Editing a nanobody against a Caloramator protein

The target, a putative Se/S carrier protein-like domain-containing protein from Caloramator: MNVLITFDSTNFAIQCEAVLKQQGIKGNIMPTPREITKSCGISIKIFHDDLEKVKELIKEGKIKVKRLYKFDENKIFEPIE

The starting nanobody: EVQLVESGGGQVETGGSLRLSCQASGSGFSDYEVAWFRQRPGKEREFVATINSSGSNPTYGSSVKGRFTISRDNAKSTVYLQMNSLKPEDTAVYYCYAWNSADISWGQGTQVTVSS

Backbone model:
């Protein structure tokens, strides 16, 4: 189970990738899936196990994200509230 | 909408250099951000580098940082990837990927082969 992080801009995506690296969280930059519109064309994939750490970084204002989705190998992206 | 065509791939020895080009056709290229991705044999596509629409703020994947440089020339509707100090693990198909608020586009890819 994976989480996709989407962004309003490339700058937010790049900042997020840098913060995740500093925190020891594996984050892979990937193209944003075609079905996710109105978002920056690059997104970040993380393991679901790291979701709570990412939520904490958002609350602390260290990263700014547009939306979080969960997905598995079937590539069905479901929003996380 | 834009269409993207990569060029400049080929075979080069370890330690060598290549310059890839991504030529856009269509309108509005200056509104697009661009990234290079690559697909090594048996692997998923991985991020290489990105550059914003004005040509500033480049970012690189950790495996290529310090060796590769992304740049763009909006007057020529072209993005470049200068690849220096090439290693066998850089062997891959390199893809140009561009997006703006309304559109995304992929090139067909160009093969880079680095021999030992």
């Amino acid at each position: 189970m994976n989480v996709l992080i989407t962004f309003d801009s490339t700058n937010f995506a790049i900042q997020c990738e840098a913060v995740l690296k500093q925190q020891g969280i594996k984050g892979n930059i990937m193209p944003t899936p075609r079905e996710i519109t109105k978002s920056c064309g690059i997104s970040i994939k993380i393991f679901h196990d790291d979701l709570e750490k990412v939520k904490e970084l958002i609350k602390e204002g260290k990263i700014k994200v547009k939306r979080l989705y969960k997905f598995d190998e079937n590539k069905i992206f479901e929003p996380i509230e | 909408e834009v269409q993207l065509v990569e060029s400049g791939g080929g075979q080069v020895e370890t330690g060598g250099s290549l310059r890839l080009s991504c030529q856009a056709s269509g309108s509005g290229f200056s509104d697009y951000e661009v990234a290079w991705f690559r697909q090594r044999p048996g692997k998923e596509r991985e991020f290489v580098a990105t550059i914003n629409s004005s040509g500033s703020n480049p970012t690189y994947g950790s495996s290529v940082k310090g060796r590769f440089t992304i740049s763009r020339d909006n007057a020529k509707s072209t993005v470049y990837l200068q690849m220096n100090s090439l290693k066998p693990e850089d062997t891959a198909v390199y893809y140009c990927y561009a997006w703006n608020s309304a559109d995304i586009s992929w090139g067909q890819g160009t093969q880079v082969t680095v021999s030992s």

The site spans the target's helical Thr10, Asn11 and Ile14, strand residues Ile29, Met30, Pro31 and Ile42, and loop residues Thr32, Arg34, Cys40 and Gly41. Numbering is sequential along each chain, with no antibody scheme, and edits are always in the binder. All structures and binding effects here come from computer modelling, not measurement. Each candidate is compared with the working design, the best so far.

Q: In CDR3, Trp99 packs against target Cys40, Gly41 and Ile42. Is p.Trp99Ile predicted to bind more tightly?

A: No, far less tightly. No reliable pose emerges, perhaps because isoleucine cannot cover the surface that the broad indole ring does.

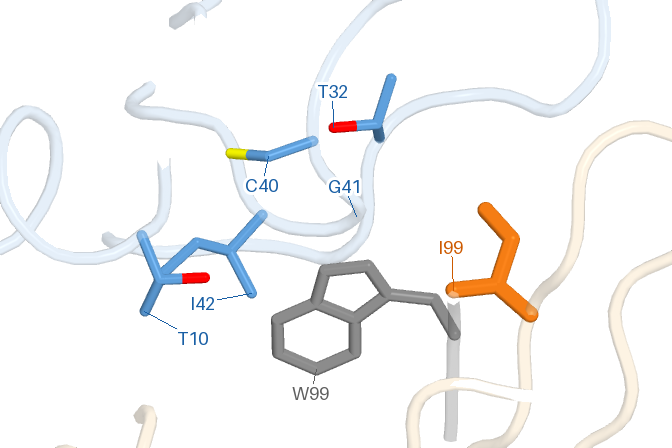
p.Trp99Ile near target Cys40, Gly41 and Ile42, with the old side chain gray, the new one orange and target residues blue. The close-ups each come from a single predicted structure, whose polar contacts are dashed; a bond that most other predictions lack is treated as absent in the text.

Q: Tyr97, also in CDR3, rests on target Pro31 and Gly41 and hydrogen-bonds to the Gly41 backbone. What is expected of p.Tyr97Pro?

A: Binding is likely much impaired. Proline makes no lasting target contact, probably because it lacks both reach and a hydrogen-bond donor.

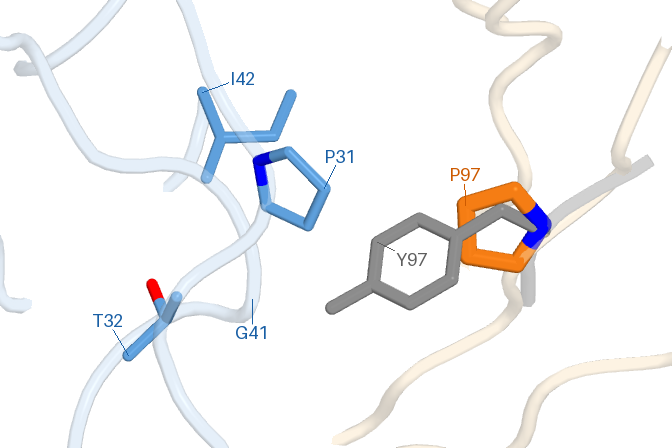
p.Tyr97Pro near target Pro31 and Gly41.

Q: In CDR1, Glu33 hydrogen-bonds to target Thr10. What does p.Glu33Asp do to predicted binding?

A: It enhances binding. Aspartate keeps the bond and also packs against Thr10, although binder Thr59 and Ile104 lose their packing on target Ile14 and Arg34. The shorter acid may fit the gap more snugly. Asp33 joins the working design.

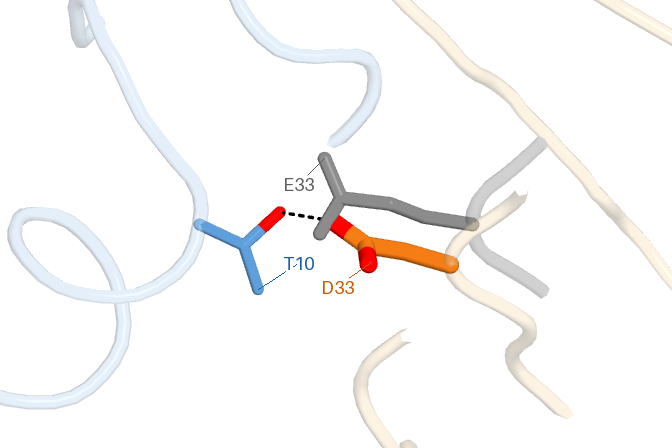
p.Glu33Asp near target Thr10.

Q: Tyr97 offers target Gly41 both packing and a backbone hydrogen bond. Is p.Tyr97Phe estimated to strengthen, weaken or preserve binding?

A: It weakens it greatly, by this estimate. The ring still lies on target Pro31 and Gly41, but the bond goes with the hydroxyl, suggesting that packing alone is insufficient.

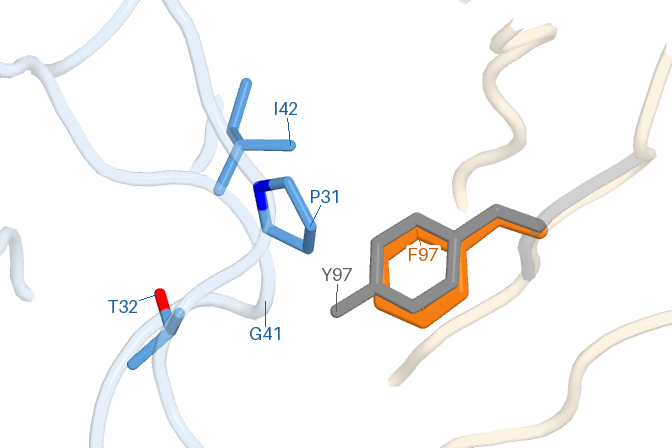
p.Tyr97Phe near target Pro31 and Gly41.

Q: Trp99 now touches and hydrogen-bonds to target Thr10, besides covering Cys40, Gly41 and Ile42. Is p.Trp99Phe predicted to bind more tightly?

A: No, less tightly. Phenylalanine keeps the packing on those three residues but loses Thr10. It seems a partial substitute, being smaller and lacking the indole NH.

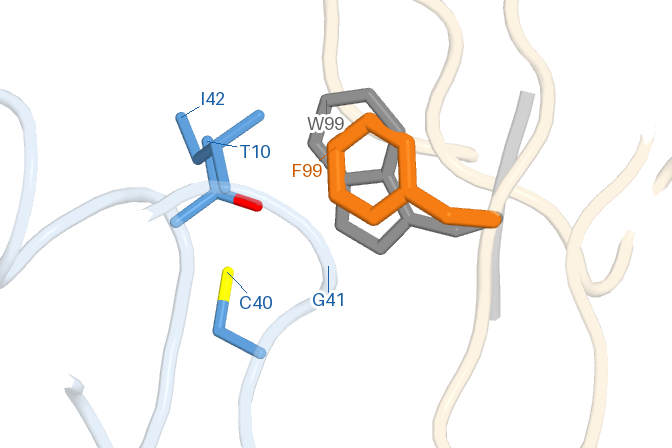
p.Trp99Phe near target Thr10, Cys40, Gly41 and Ile42.

Q: What is expected of p.Tyr97His, which replaces the ring lying on target Pro31 and Gly41?

A: Binding is likely impaired. Histidine keeps the hydrogen bond to the Gly41 backbone but loses the packing, so the bond alone also appears insufficient.

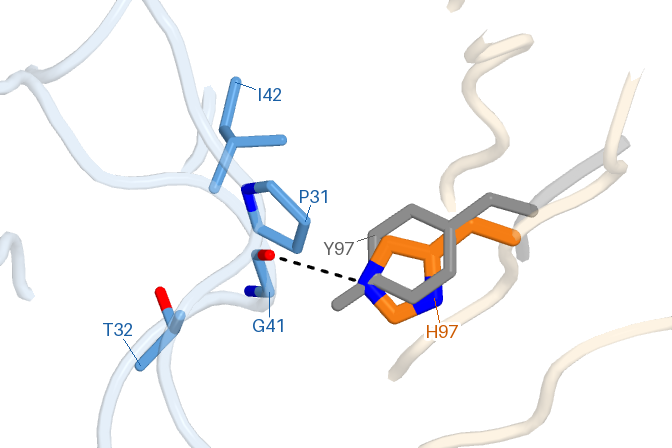
p.Tyr97His near target Pro31 and Gly41.

Q: Asp33 touches and hydrogen-bonds to target Thr10. What does p.Asp33Leu do to predicted binding?

A: It impairs binding severely. Leucine only grazes Thr10, and binder Trp99 loses its own bond to that residue. The threonine hydroxyl probably needs a polar partner here.

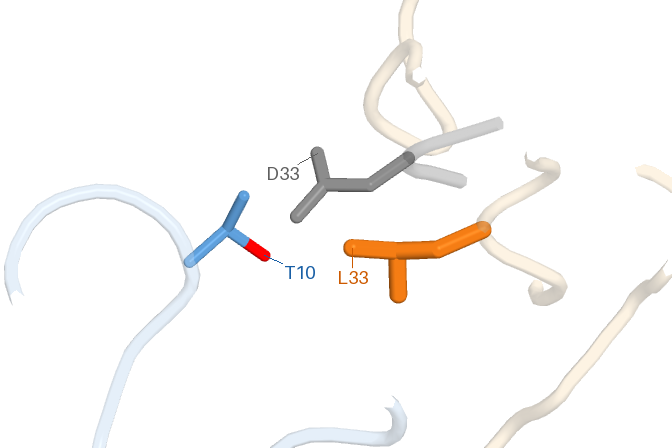
p.Asp33Leu near target Thr10.

Q: Would p.Tyr97Val, replacing the tyrosine against target Pro31 and Gly41, be estimated to strengthen, weaken or preserve binding?

A: It weakens it, by this estimate. Valine, presumably too short, holds no stable target contact, and the binder shifts position. The contacts do not explain why this costs less than phenylalanine does.

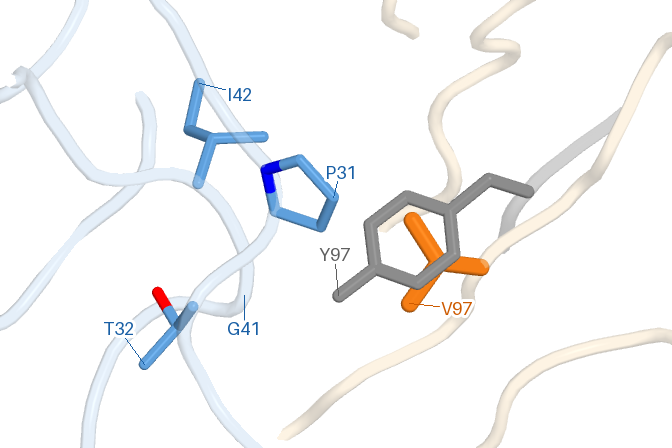
p.Tyr97Val near target Pro31 and Gly41.

Q: Is p.Tyr97Arg, at the position bonded to the target's Gly41 backbone, predicted to bind more tightly?

A: No, far less tightly, and the model finds no dependable pose. Arginine can donate hydrogen bonds, but its length and charge may be hard to accommodate beside target Pro31.

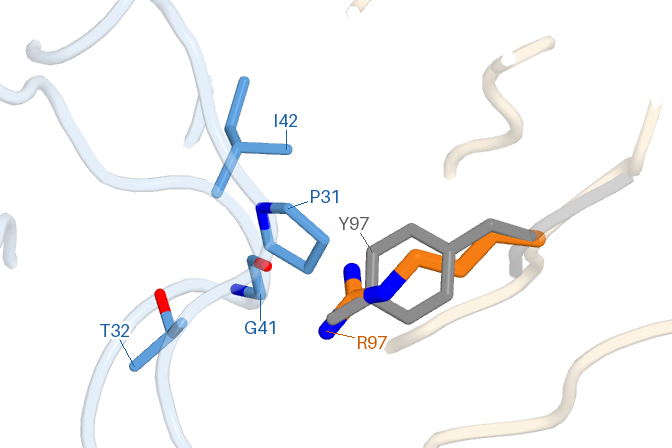
p.Tyr97Arg laid onto the earlier design's pose, near target Pro31 and Gly41.

Q: Trp99 bridges target Thr10 and the Cys40 to Ile42 stretch. What is expected of p.Trp99Gly?

A: Binding is likely much impaired, with no trustworthy pose. Removing the side chain presumably empties a central part of the interface and may loosen CDR3.

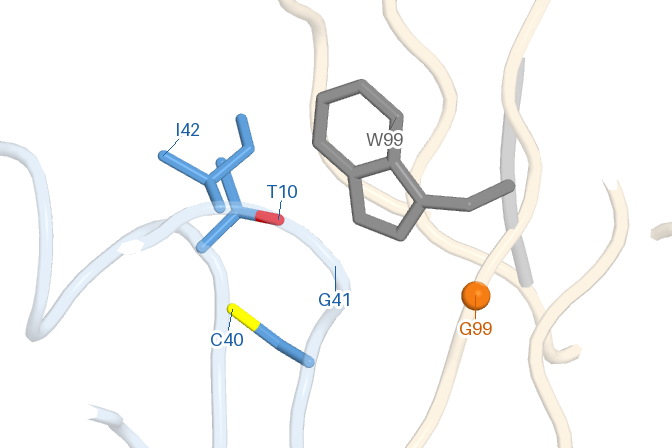
p.Trp99Gly near target Thr10, Cys40, Gly41 and Ile42.

Q: In CDR2, Thr59 only brushes target Ile14 and Glu17. What does p.Thr59Trp do to predicted binding?

A: It leaves binding about unchanged. Tryptophan packs against target Ile14 and Ala18 and hydrogen-bonds to Glu17. However, binder Asp33 loses its packing on target Thr10, and Trp99 its bond there, so gains and losses may cancel. Thr59 stays.

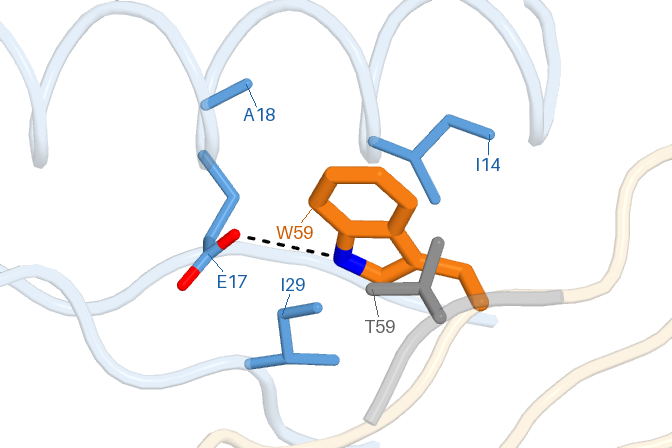
p.Thr59Trp near target Ile14, Glu17 and Ala18.

Q: Tyr97 both packs and bonds at target Pro31 and Gly41. Is p.Tyr97Trp estimated to strengthen, weaken or preserve binding?

A: It weakens it greatly, by this estimate. Tryptophan keeps the Gly41 backbone bond and the Pro31 contact, but no longer packs on Gly41, and binder Trp106 comes off Pro31. The larger ring may crowd its neighbours.

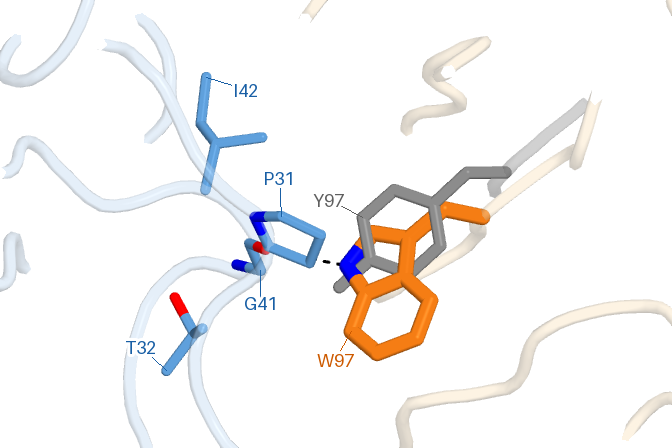
p.Tyr97Trp near target Pro31 and Gly41.

Q: In CDR2, Asn52 makes only glancing contact with target Asn11. Is p.Asn52His predicted to bind more tightly?

A: No, less tightly. Histidine packs against target Thr10 and Asn11 and hydrogen-bonds to Asn11, so the contacts do not explain the loss. Burying a polar ring may cost more than it returns.

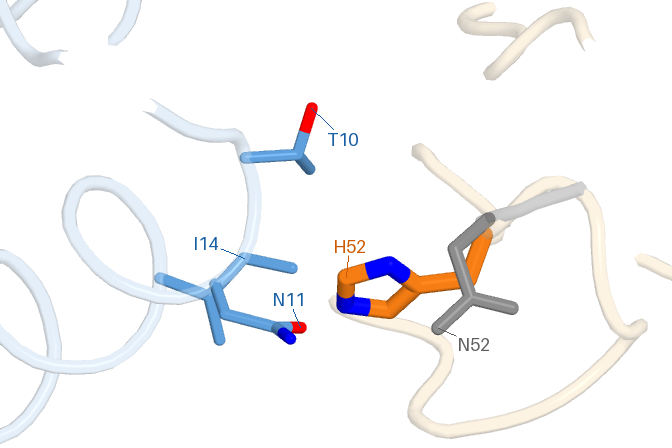
p.Asn52His near target Thr10 and Asn11.

Q: Thr50, also in CDR2, sits at the edge of contact with target Ile14. What is expected of p.Thr50Ser?

A: Binding is likely impaired. Serine only skims target Thr10, and binder Asp33 stops packing there. Threonine's methyl group may help fill the space beside Ile14.

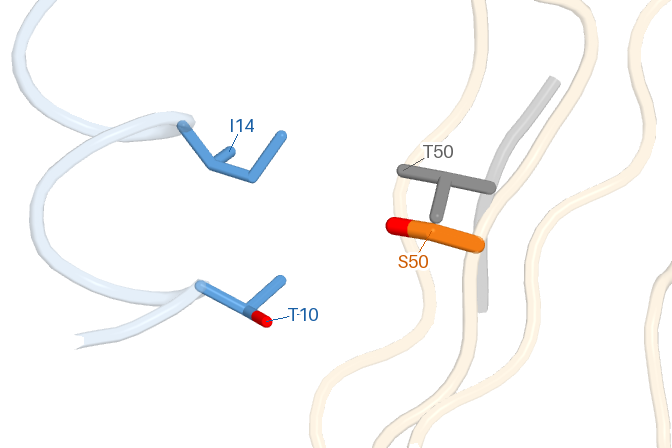
p.Thr50Ser near target Thr10 and Ile14.

Q: What does p.Tyr97Leu, replacing the ring on target Pro31 and Gly41, do to predicted binding?

A: It impairs binding severely. Leucine scarcely reaches either residue and cannot bond to the Gly41 backbone. Hydrophobicity evidently does not replace tyrosine's shape and hydroxyl.

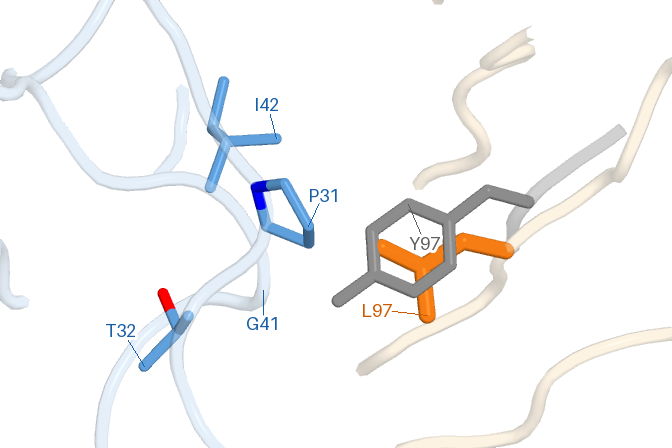
p.Tyr97Leu near target Pro31 and Gly41.

Q: Trp99 contacts target Thr10, Cys40, Gly41 and Ile42. Is p.Trp99Thr estimated to strengthen, weaken or preserve binding?

A: It weakens it greatly, by this estimate. Threonine touches Gly41 and hydrogen-bonds to its backbone, but loses the other three residues. The new bond probably cannot repay so much lost surface.

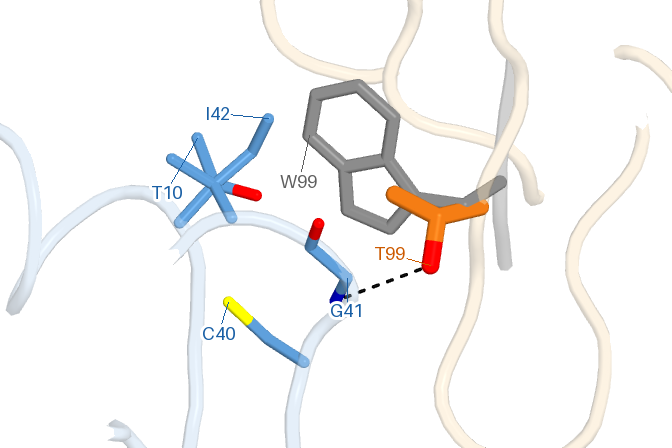
p.Trp99Thr near target Thr10, Cys40, Gly41 and Ile42.

Q: Is p.Trp99Val, replacing the indole between target Thr10 and Ile42, predicted to bind more tightly?

A: No, far less tightly, and no convincing pose forms. Like isoleucine and threonine, valine is probably too small to span this patch.

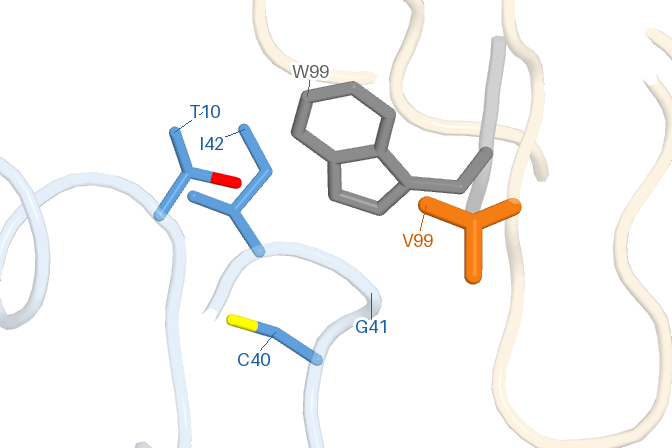
p.Trp99Val near target Thr10, Cys40, Gly41 and Ile42.

Q: Tyr97 covers target Pro31 while bonding to the Gly41 backbone. What is expected of p.Tyr97Gln?

A: Binding is likely impaired. Glutamine keeps both the bond and the packing at Gly41 but leaves Pro31. As with histidine, a slim donor seems to do only part of tyrosine's job.

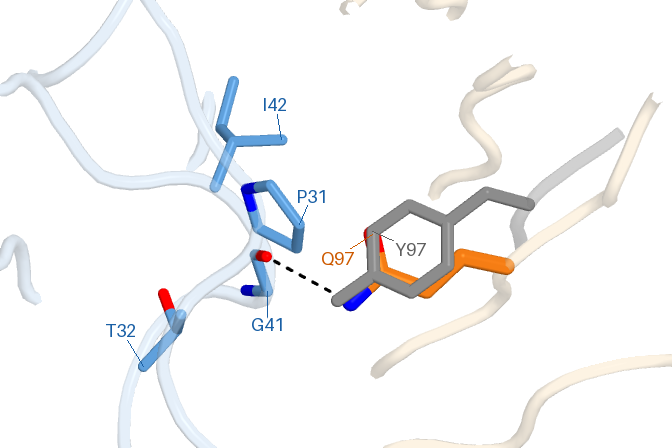
p.Tyr97Gln near target Pro31 and Gly41.

Q: Asn52 hardly meets target Asn11. What does p.Asn52Leu do to predicted binding?

A: It enhances binding. Leucine packs against target Thr10, and binder Asn57 regains a hydrogen bond to target Asn11. Since histidine also reaches Thr10 yet fares worse, the benefit may come from covering it with a nonpolar side chain. Leu52 joins the working design.

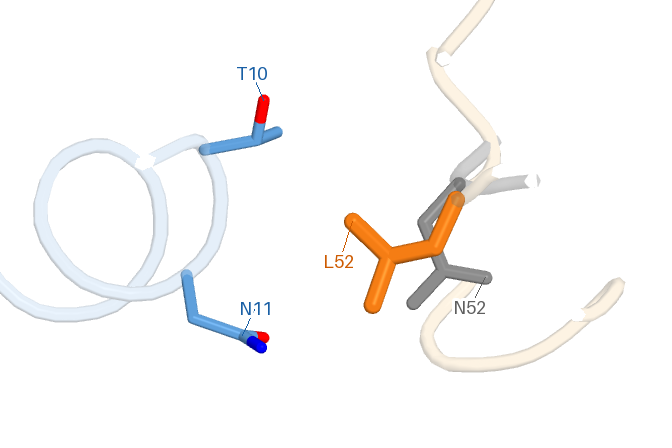
p.Asn52Leu near target Thr10 and Asn11.

The best design overall is p.Glu33Asp/p.Asn52Leu, with a confidently modelled interface and far better predicted binding than the starting nanobody.

Its sequence: EVQLVESGGGQVETGGSLRLSCQASGSGFSDYDVAWFRQRPGKEREFVATILSSGSNPTYGSSVKGRFTISRDNAKSTVYLQMNSLKPEDTAVYYCYAWNSADISWGQGTQVTVSS

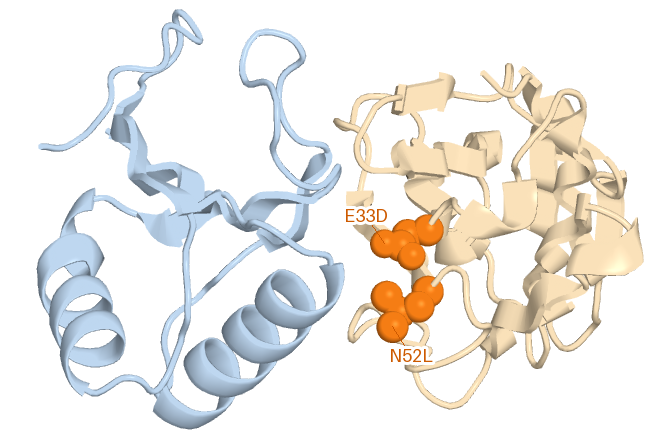
The final complex, with the target pale blue, the binder pale orange and the side chains that differ from the start shown as orange spheres.

The predictions favor a binder that surrounds target Thr10 with a short acid at position 33, a nonpolar leucine at 52 and tryptophan at 99. That tryptophan also covers target Cys40, Gly41 and Ile42. At 97 they favor tyrosine, the only residue tried that packs on both target Pro31 and Gly41 while bonding to the Gly41 backbone.

Around this core, binder Thr50 meets target Ile14 and binder Asn57 bonds to target Asn11. The framework residues Phe37, Phe47 and Trp106 cover the target's Ile29 to Pro31 strand. These last four binder positions are not edited, so their preferences are untested.

The predictions argue against shrinking Trp99, replacing Tyr97, putting leucine at 33 or histidine at 52, and trimming Thr50 to serine. Position 59 tolerates tryptophan without a predicted gain, so added contacts alone are no reason to keep an edit.